Mutating a nanobody against an excisionase-family DNA-binding protein

The target was an excisionase-family DNA-binding domain-containing protein from Acidimicrobiaceae: MPKDTNTTKYLLSVEEAAILLGIDRSTAYRSITDGTFPVRVLTIGRRKKVSRAALMRVLNGETPAVAS

The starting nanobody, numbered sequentially along its chain: QVQLVESGGGVVQPGRSLRLSCAASGSNFNYLIMGWYRQAPGKQRELVASITPKGTYINYADSVKGRFTISRDNSKNTMYLQMNSLKPEDTAVYYCYARALFRDKYNPNAPNNYWGQGTQVTVSS

Folding the sequences together gives this model.
Amino acid sequence: MPKDTNTTKYLLSVEEAAILLGIDRSTAYRSITDGTFPVRVLTIGRRKKVSRAALMRVLNGETPAVAS
Amino acid sequence: QVQLVESGGGVVQPGRSLRLSCAASGSNFNYLIMGWYRQAPGKQRELVASITPKGTYINYADSVKGRFTISRDNSKNTMYLQMNSLKPEDTAVYYCYARALFRDKYNPNAPNNYWGQGTQVTVSS
């Protein structure tokens, strides 16, 4: 895991998520508005946040479990 | 509708190298998270490596770190896996994997992850 700083951040801003996903900020916000963003978006006060854990599962190439 | 075609598998001796390729079509490659999975006989399919659309984040399974390198060429819609220092335990069918970054808002039941048919890698003396 590339997170090895002294502080674990559980929620990311949309901008931070966009950087990790490799998309620009406008694309990220548009996908949130359209409901197509890859993970759940939380509204906390006036800010939008995403779970770091949920985003990392996407970034790590993890698939949903496939039942046989 | 993403189609994935792997190539580059084969039979090699331990310590040798192979390079796998995966050509993608049918969707915007720039919005695909790409990866390689492998499955050995009698085992579950496991992630080998993954790479984000711009290559800004790369993940490797512990068992391949330092030996395998994932890369992508977005101008050719192709992902690669350079496999160095191959070991018998790397023997498996290797699958190209893609996940669409964005869900389809008009087809909510559409799959958003895609698999190739696999290419066999055998590491044996």
């Amino acid at each position: 895991m590339p997170k090895d700083t002294n502080t674990t951040k559980y929620l990311l801003s949309v901008e931070e998520a966009a950087i990790l996903l490799g998309i620009d900020r406008s694309t990220a916000y548009r996908s949130i508005t359209d409901g197509t963003f890859p993970v759940r978006v939380l509204t906390i006060g006036r800010r939008k946040k995403v779970s770091r854990a949920a985003l990392m599962r996407v970034l790590n190439g993890e698939t949903p479990a496939v039942a046989s | 509708q993403v189609q994935l075609v792997e190539s580059g598998g084969g039979v090699v001796q331990p310590g040798r190298s192979l390079r796998l390729s995966c050509a993608a079509s049918g969707s915007n490659f720039n919005y695909l998270i790409m990866g390689w999975y492998r499955q050995a006989p009698g085992k579950q399919r496991e992630l080998v490596a993954s790479i984000t659309p711009k290559g800004t984040y790369i993940n490797y399974a512990d068992s391949v770190k330092g030996r395998f390198t994932i890369s992508r060429d977005n101008s050719k819609n192709t992902m690669y896996l350079q496999m160095n220092s191959l070991k018998p335990e790397d023997t498996a069918v290797y699958y190209c994997y893609a996940r669409a970054l964005f869900r389809d808002k008009y087809n909510p039941n559409a799959p958003n992850n895609y698999w190739g048919q696999g290419t066999q890698v055998t590491v044996s003396s």

All structures and binding changes here were computed by a structure prediction model, not measured.

The first candidate was K105P in CDR3, where the lysine rested against target T36. It was predicted to impair binding, so the starting design remained the reference. Proline kept no steady contact with the target, and its rigid ring may also have constrained the loop.

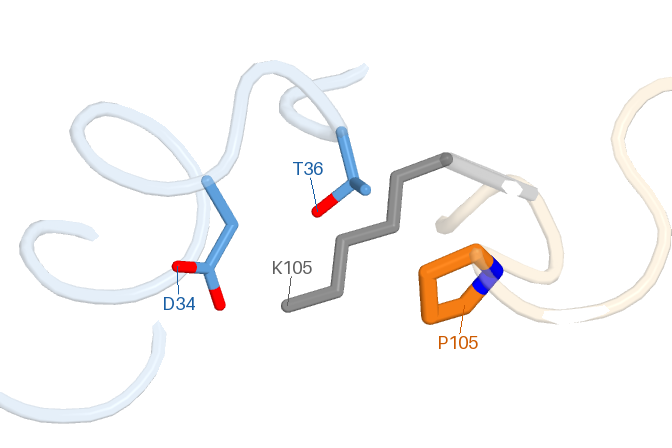
K105P near target D34 and T36, with the old side chain in gray, the new one in orange and target residues in blue. In every panel, a dashed line is a polar contact in that particular model; the text follows the consensus of the predictions, so the two can differ.

T56V, in CDR2, replaced a threonine that hydrogen-bonded to the backbone of target L20. Predicted binding was essentially unchanged, and the reference stayed. Valine has a similar shape without the hydroxyl and made no lasting contact, suggesting that the bond was worth little.

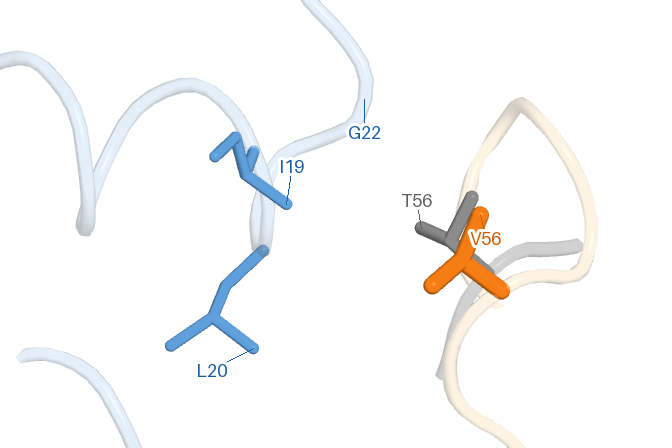
T56V beside target I19, L20 and G22.

In CDR3, R99 lay against target V58 and hydrogen-bonded to the backbone of E62. R99H was predicted to impair binding and was dropped. Histidine only grazed V58, probably being too short to reach E62, and binder S50 and N59 each lost a contact with target N60.

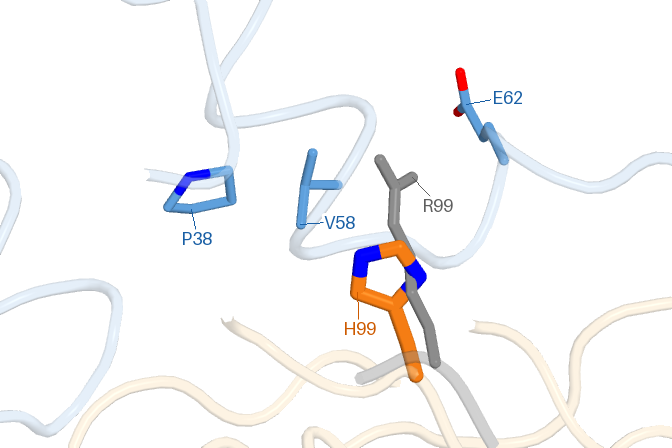
R99H with target P38, V58 and E62.

T56I put a larger hydrophobic group in place of the threonine bonded to target L20. The model predicted no real change, and threonine was retained. Isoleucine merely brushed target I19 and G22, apparently finding little surface to bury.

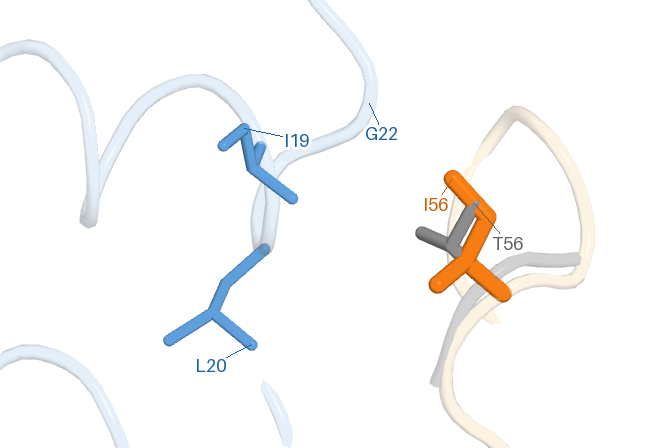
T56I near target I19, L20 and G22.

Next came L101V, shortening a CDR3 leucine that sat against target L21. This was predicted to improve binding and became the reference. Valine leaned on target P38 instead, while binder K54 gained a salt bridge to target D24 and binder N59 a hydrogen bond to target N60. The smaller side chain may have let the surrounding loops seat more comfortably.

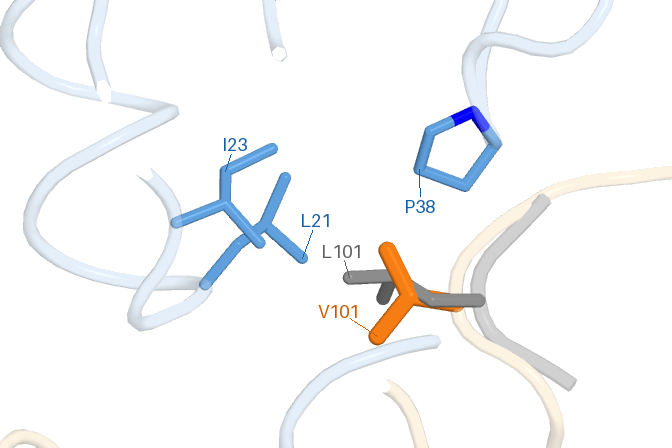
L101V among target L21, I23 and P38.

P53W changed a CDR2 proline in light contact with target L21 and G22. With predicted binding about the same, it was not kept. Tryptophan hydrogen-bonded to the G22 backbone, but binder K54 lost its contacts with target G22 and D24, so gain and loss may have cancelled.

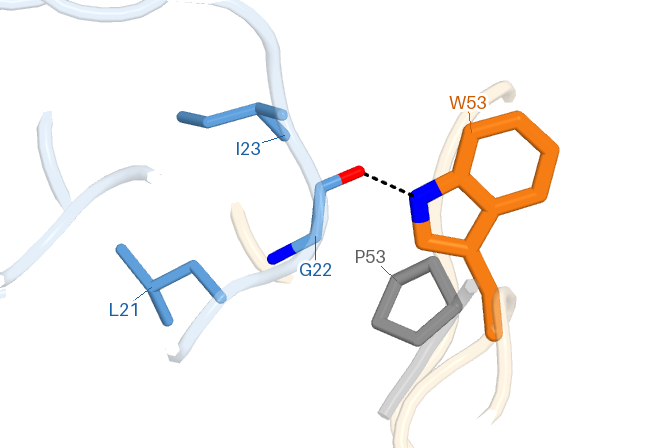
P53W beside target L21, G22 and I23.

K105P was then tried on the current reference, whose lysine still lay against target T36. The prediction was impaired binding, and lysine stayed. This time proline did contact T36, although the K54 salt bridge disappeared and binder N59 no longer nestled against target N60. The two results together point to a loop that accommodates proline poorly, whether or not T36 is reached.

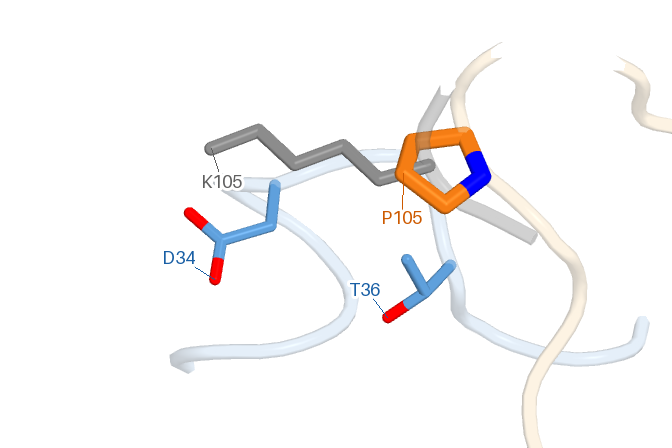
K105P with target D34 and T36.

S50Y enlarged a serine at the base of CDR2 that hydrogen-bonded to the backbone of target L59. It was predicted to impair binding and was discarded. Tyrosine contacted target L59 and bonded to N60, but binder Y57 and N59 lost their own hydrogen bonds to N60. Despite some new packing elsewhere, the ring seems to have crowded out useful neighbours.

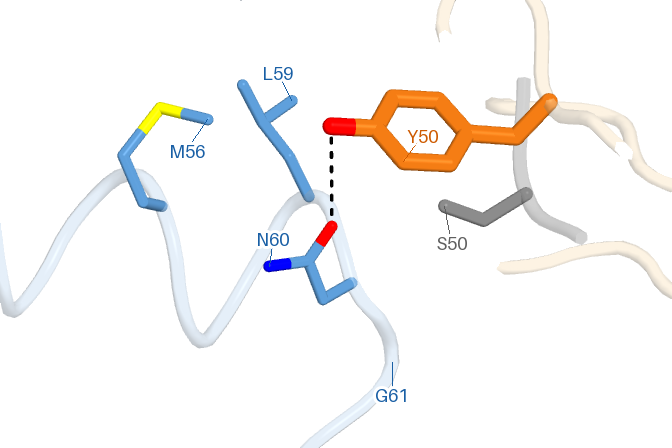
S50Y with target M56, L59, N60 and G61.

Y57S removed a CDR2 ring that covered target M56 and L59 and hydrogen-bonded to N60. The model predicted impaired binding, leaving the reference as it was. Serine found the backbone of target L20, and binder S50 and N59 both lost contacts. A small polar group was probably a poor substitute for an aromatic ring on this hydrophobic helical surface.

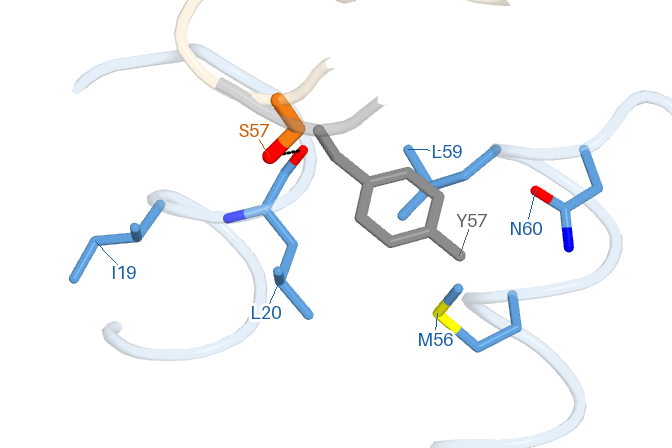
Y57S near target I19, L20, M56, L59 and N60.

T52S trimmed a methyl from a CDR2 threonine lying loosely against target L20, L21 and L59. Binding was predicted to improve, and this candidate became the reference. Serine still skimmed L20 and L59, while the K54 salt bridge and hydrogen bonds from binder T56 and N59 were lost. The contacts do not explain the gain, though relief of crowding is possible.

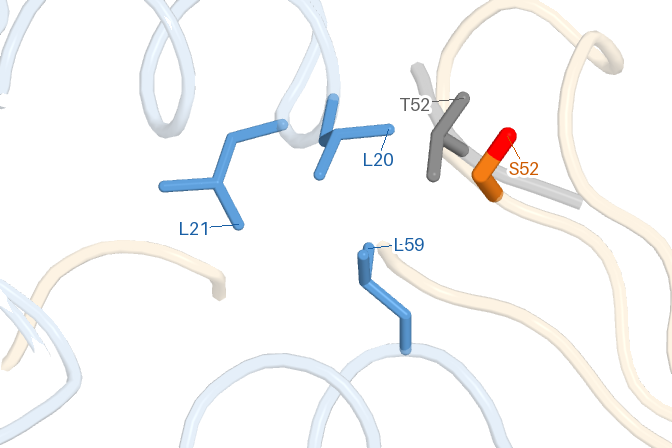
T52S beside target L20, L21 and L59.

A100S added a hydroxyl to a CDR3 alanine with no stable target contact. It made no appreciable difference to predicted binding and was set aside. Serine did not engage the target either. Binder S50 gained packing against target N60 while binder R103 lost a hydrogen bond to the backbone of target P38, perhaps an even trade.

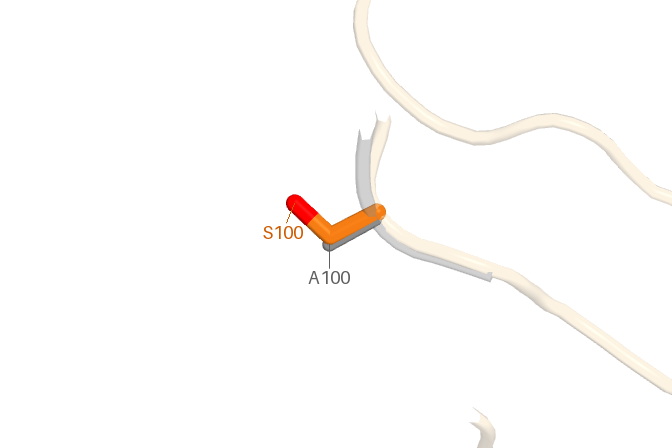
A100S, with no target residue close enough to be drawn.

Toward the end of CDR3, N113 only grazed target P64. N113L was predicted to improve binding and was carried forward as the reference. Leucine settled against target G61, whose lack of a side chain lets a nonpolar group approach the backbone. The interface also reorganized around target N60: framework Y37 moved its hydrogen bond from the G61 backbone to that of N60, framework L47 came against N60, and binder S50 switched from its backbone to its side chain. Binder I33 left target V58. The gain probably reflected this whole adjustment.

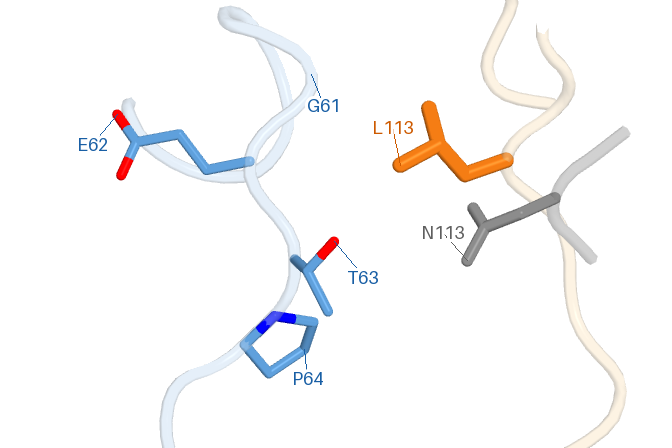
N113L with target G61, E62, T63 and P64.

L113I exchanged the leucine against target G61 for its isomer. Predicted binding was impaired, so leucine stayed. Isoleucine contacted target T63 instead, and the earlier arrangement largely returned: binder Y37 went back to target G61, I33 moved from target L59 to V58, and L47 left target N60. Side-chain shape thus appeared to matter beyond hydrophobicity.

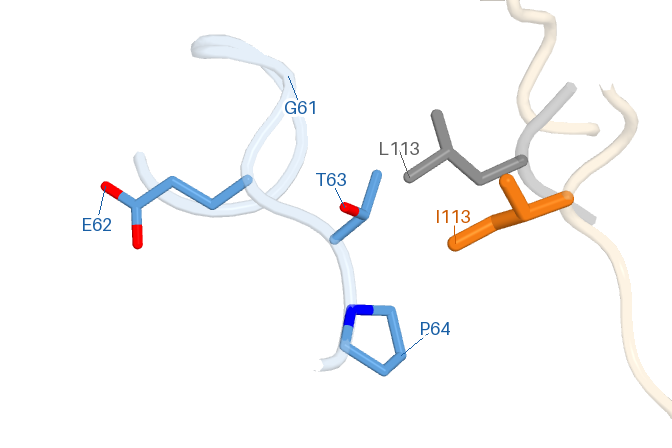
L113I beside target G61, E62, T63 and P64.

V101L restored the original leucine where valine now made only light contact with target L21, I23, T36 and P38. It was predicted to impair binding severely and was rejected. Leucine pressed against both L21 and P38, yet binder Y37 and L47 lost their hold on target N60. Its extra bulk may have wedged the nanobody out of position, consistent with the earlier preference for valine.

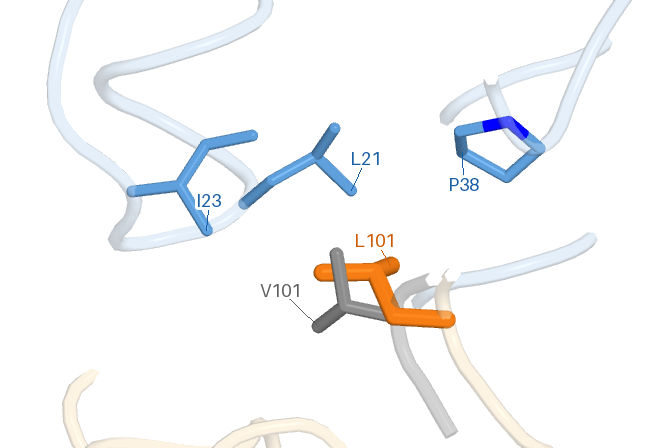
V101L among target L21, I23 and P38.

In the reference, Y97 at the base of CDR3 lay against target N60 and G61 and hydrogen-bonded to the backbone from L59 to G61. The model predicted that Y97L would impair binding, and tyrosine was kept. Leucine touched target G61 and T63 but had no hydroxyl for those bonds, and binder Y37, L47 and S50 lost contacts with N60. The tyrosine probably helped anchor the end of this target helix.

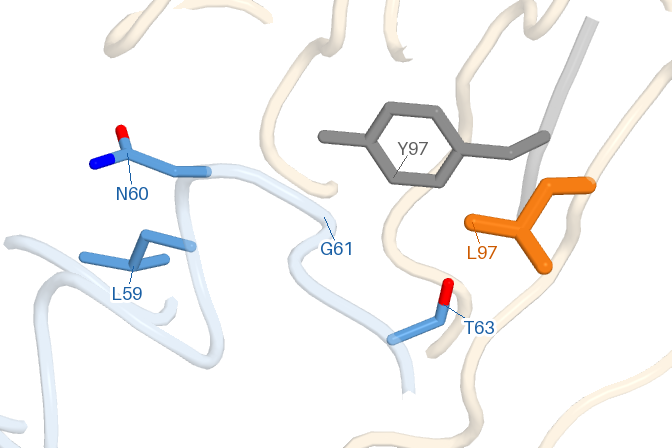
Y97L with target L59, N60, G61 and T63.

K54Q neutralized a CDR2 lysine resting on target G22. Predicted binding hardly moved, and the reference stood. Glutamine kept the G22 contact, and binder V101 drew closer to target I23. With the D24 salt bridge already gone, the charge seemed dispensable.

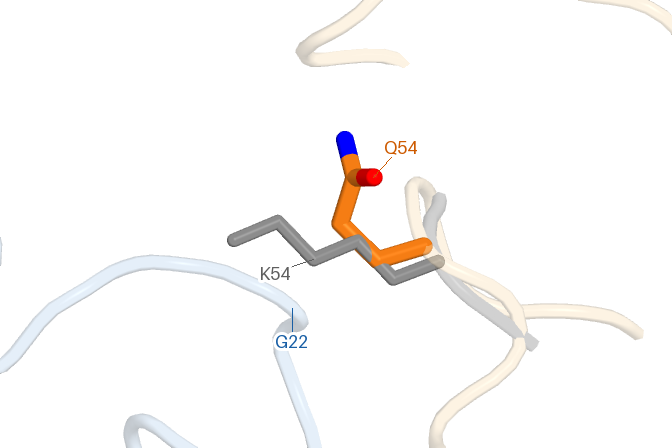
K54Q beside target G22.

N59P replaced the binder asparagine that hydrogen-bonded to target N60. Impaired binding was predicted, so it was not adopted. Proline, which cannot donate a hydrogen bond, made only glancing contact with N60, and binder S50 and Y57 lost their bonds to it too. The ring may have distorted the strand that supports this polar cluster.

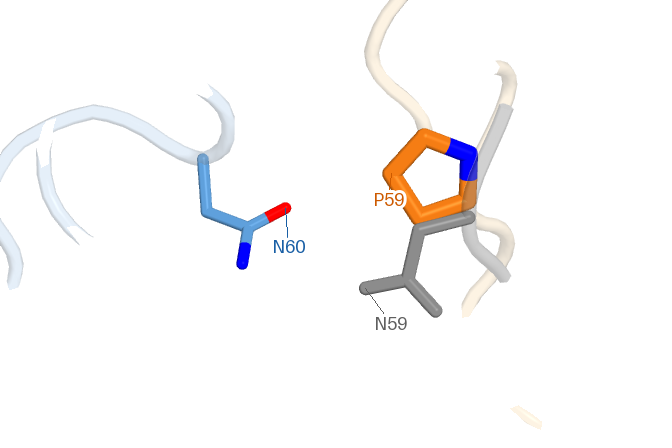
N59P next to target N60.

R99L changed the arginine that lay along target V58 and now hydrogen-bonded to the backbones of both V58 and E62. This candidate was predicted to impair binding and was not retained. Leucine preserved the V58 packing without the hydrogen bonds, while binder T56 loosened from target I19 and R103 from target P38. As with histidine, the likely deficit was arginine's long polar reach.

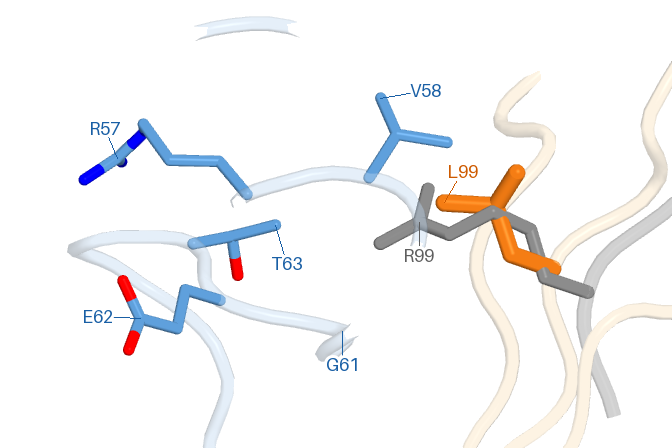
R99L with target R57, V58, G61, E62 and T63.

The best design was T52S+L101V+N113L, which had a confidently modelled interface and was predicted to improve binding greatly over the start: QVQLVESGGGVVQPGRSLRLSCAASGSNFNYLIMGWYRQAPGKQRELVASISPKGTYINYADSVKGRFTISRDNSKNTMYLQMNSLKPEDTAVYYCYARAVFRDKYNPNAPNLYWGQGTQVTVSS

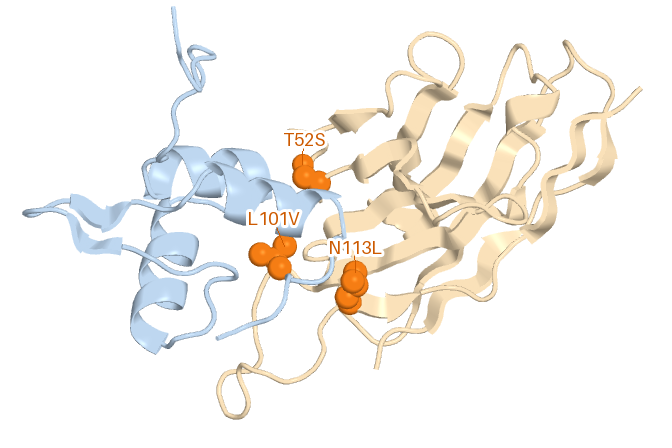
The final complex, with the target in pale blue, the binder in pale orange and the side chains that differ from the start as orange spheres.

Overall, the predictions favored a binder that surrounds the helix end and following loop at target V58 to E62, especially N60. That called for tyrosine at binder 97 and arginine at 99 to bond to the target backbone, an aromatic Y57 over target M56 and L59, a small polar S50 and a hydrogen-bonding N59. Leucine at 113, against target G61, was preferred to asparagine or isoleucine. Facing target L20, L21 and P38, the smaller serine at binder 52 and valine at 101 were favored.

Binder F102 against target I23, T27 and S31, and binder R103 along target T36 and P38, also carried the modelled interface, although neither was mutated. Binder positions 53, 54, 56 and 100 tolerated the substitutions tried. The predictions argued against extra bulk at binder 50 or 101, proline at 59 or 105, and shorter replacements for Y57, Y97 or R99.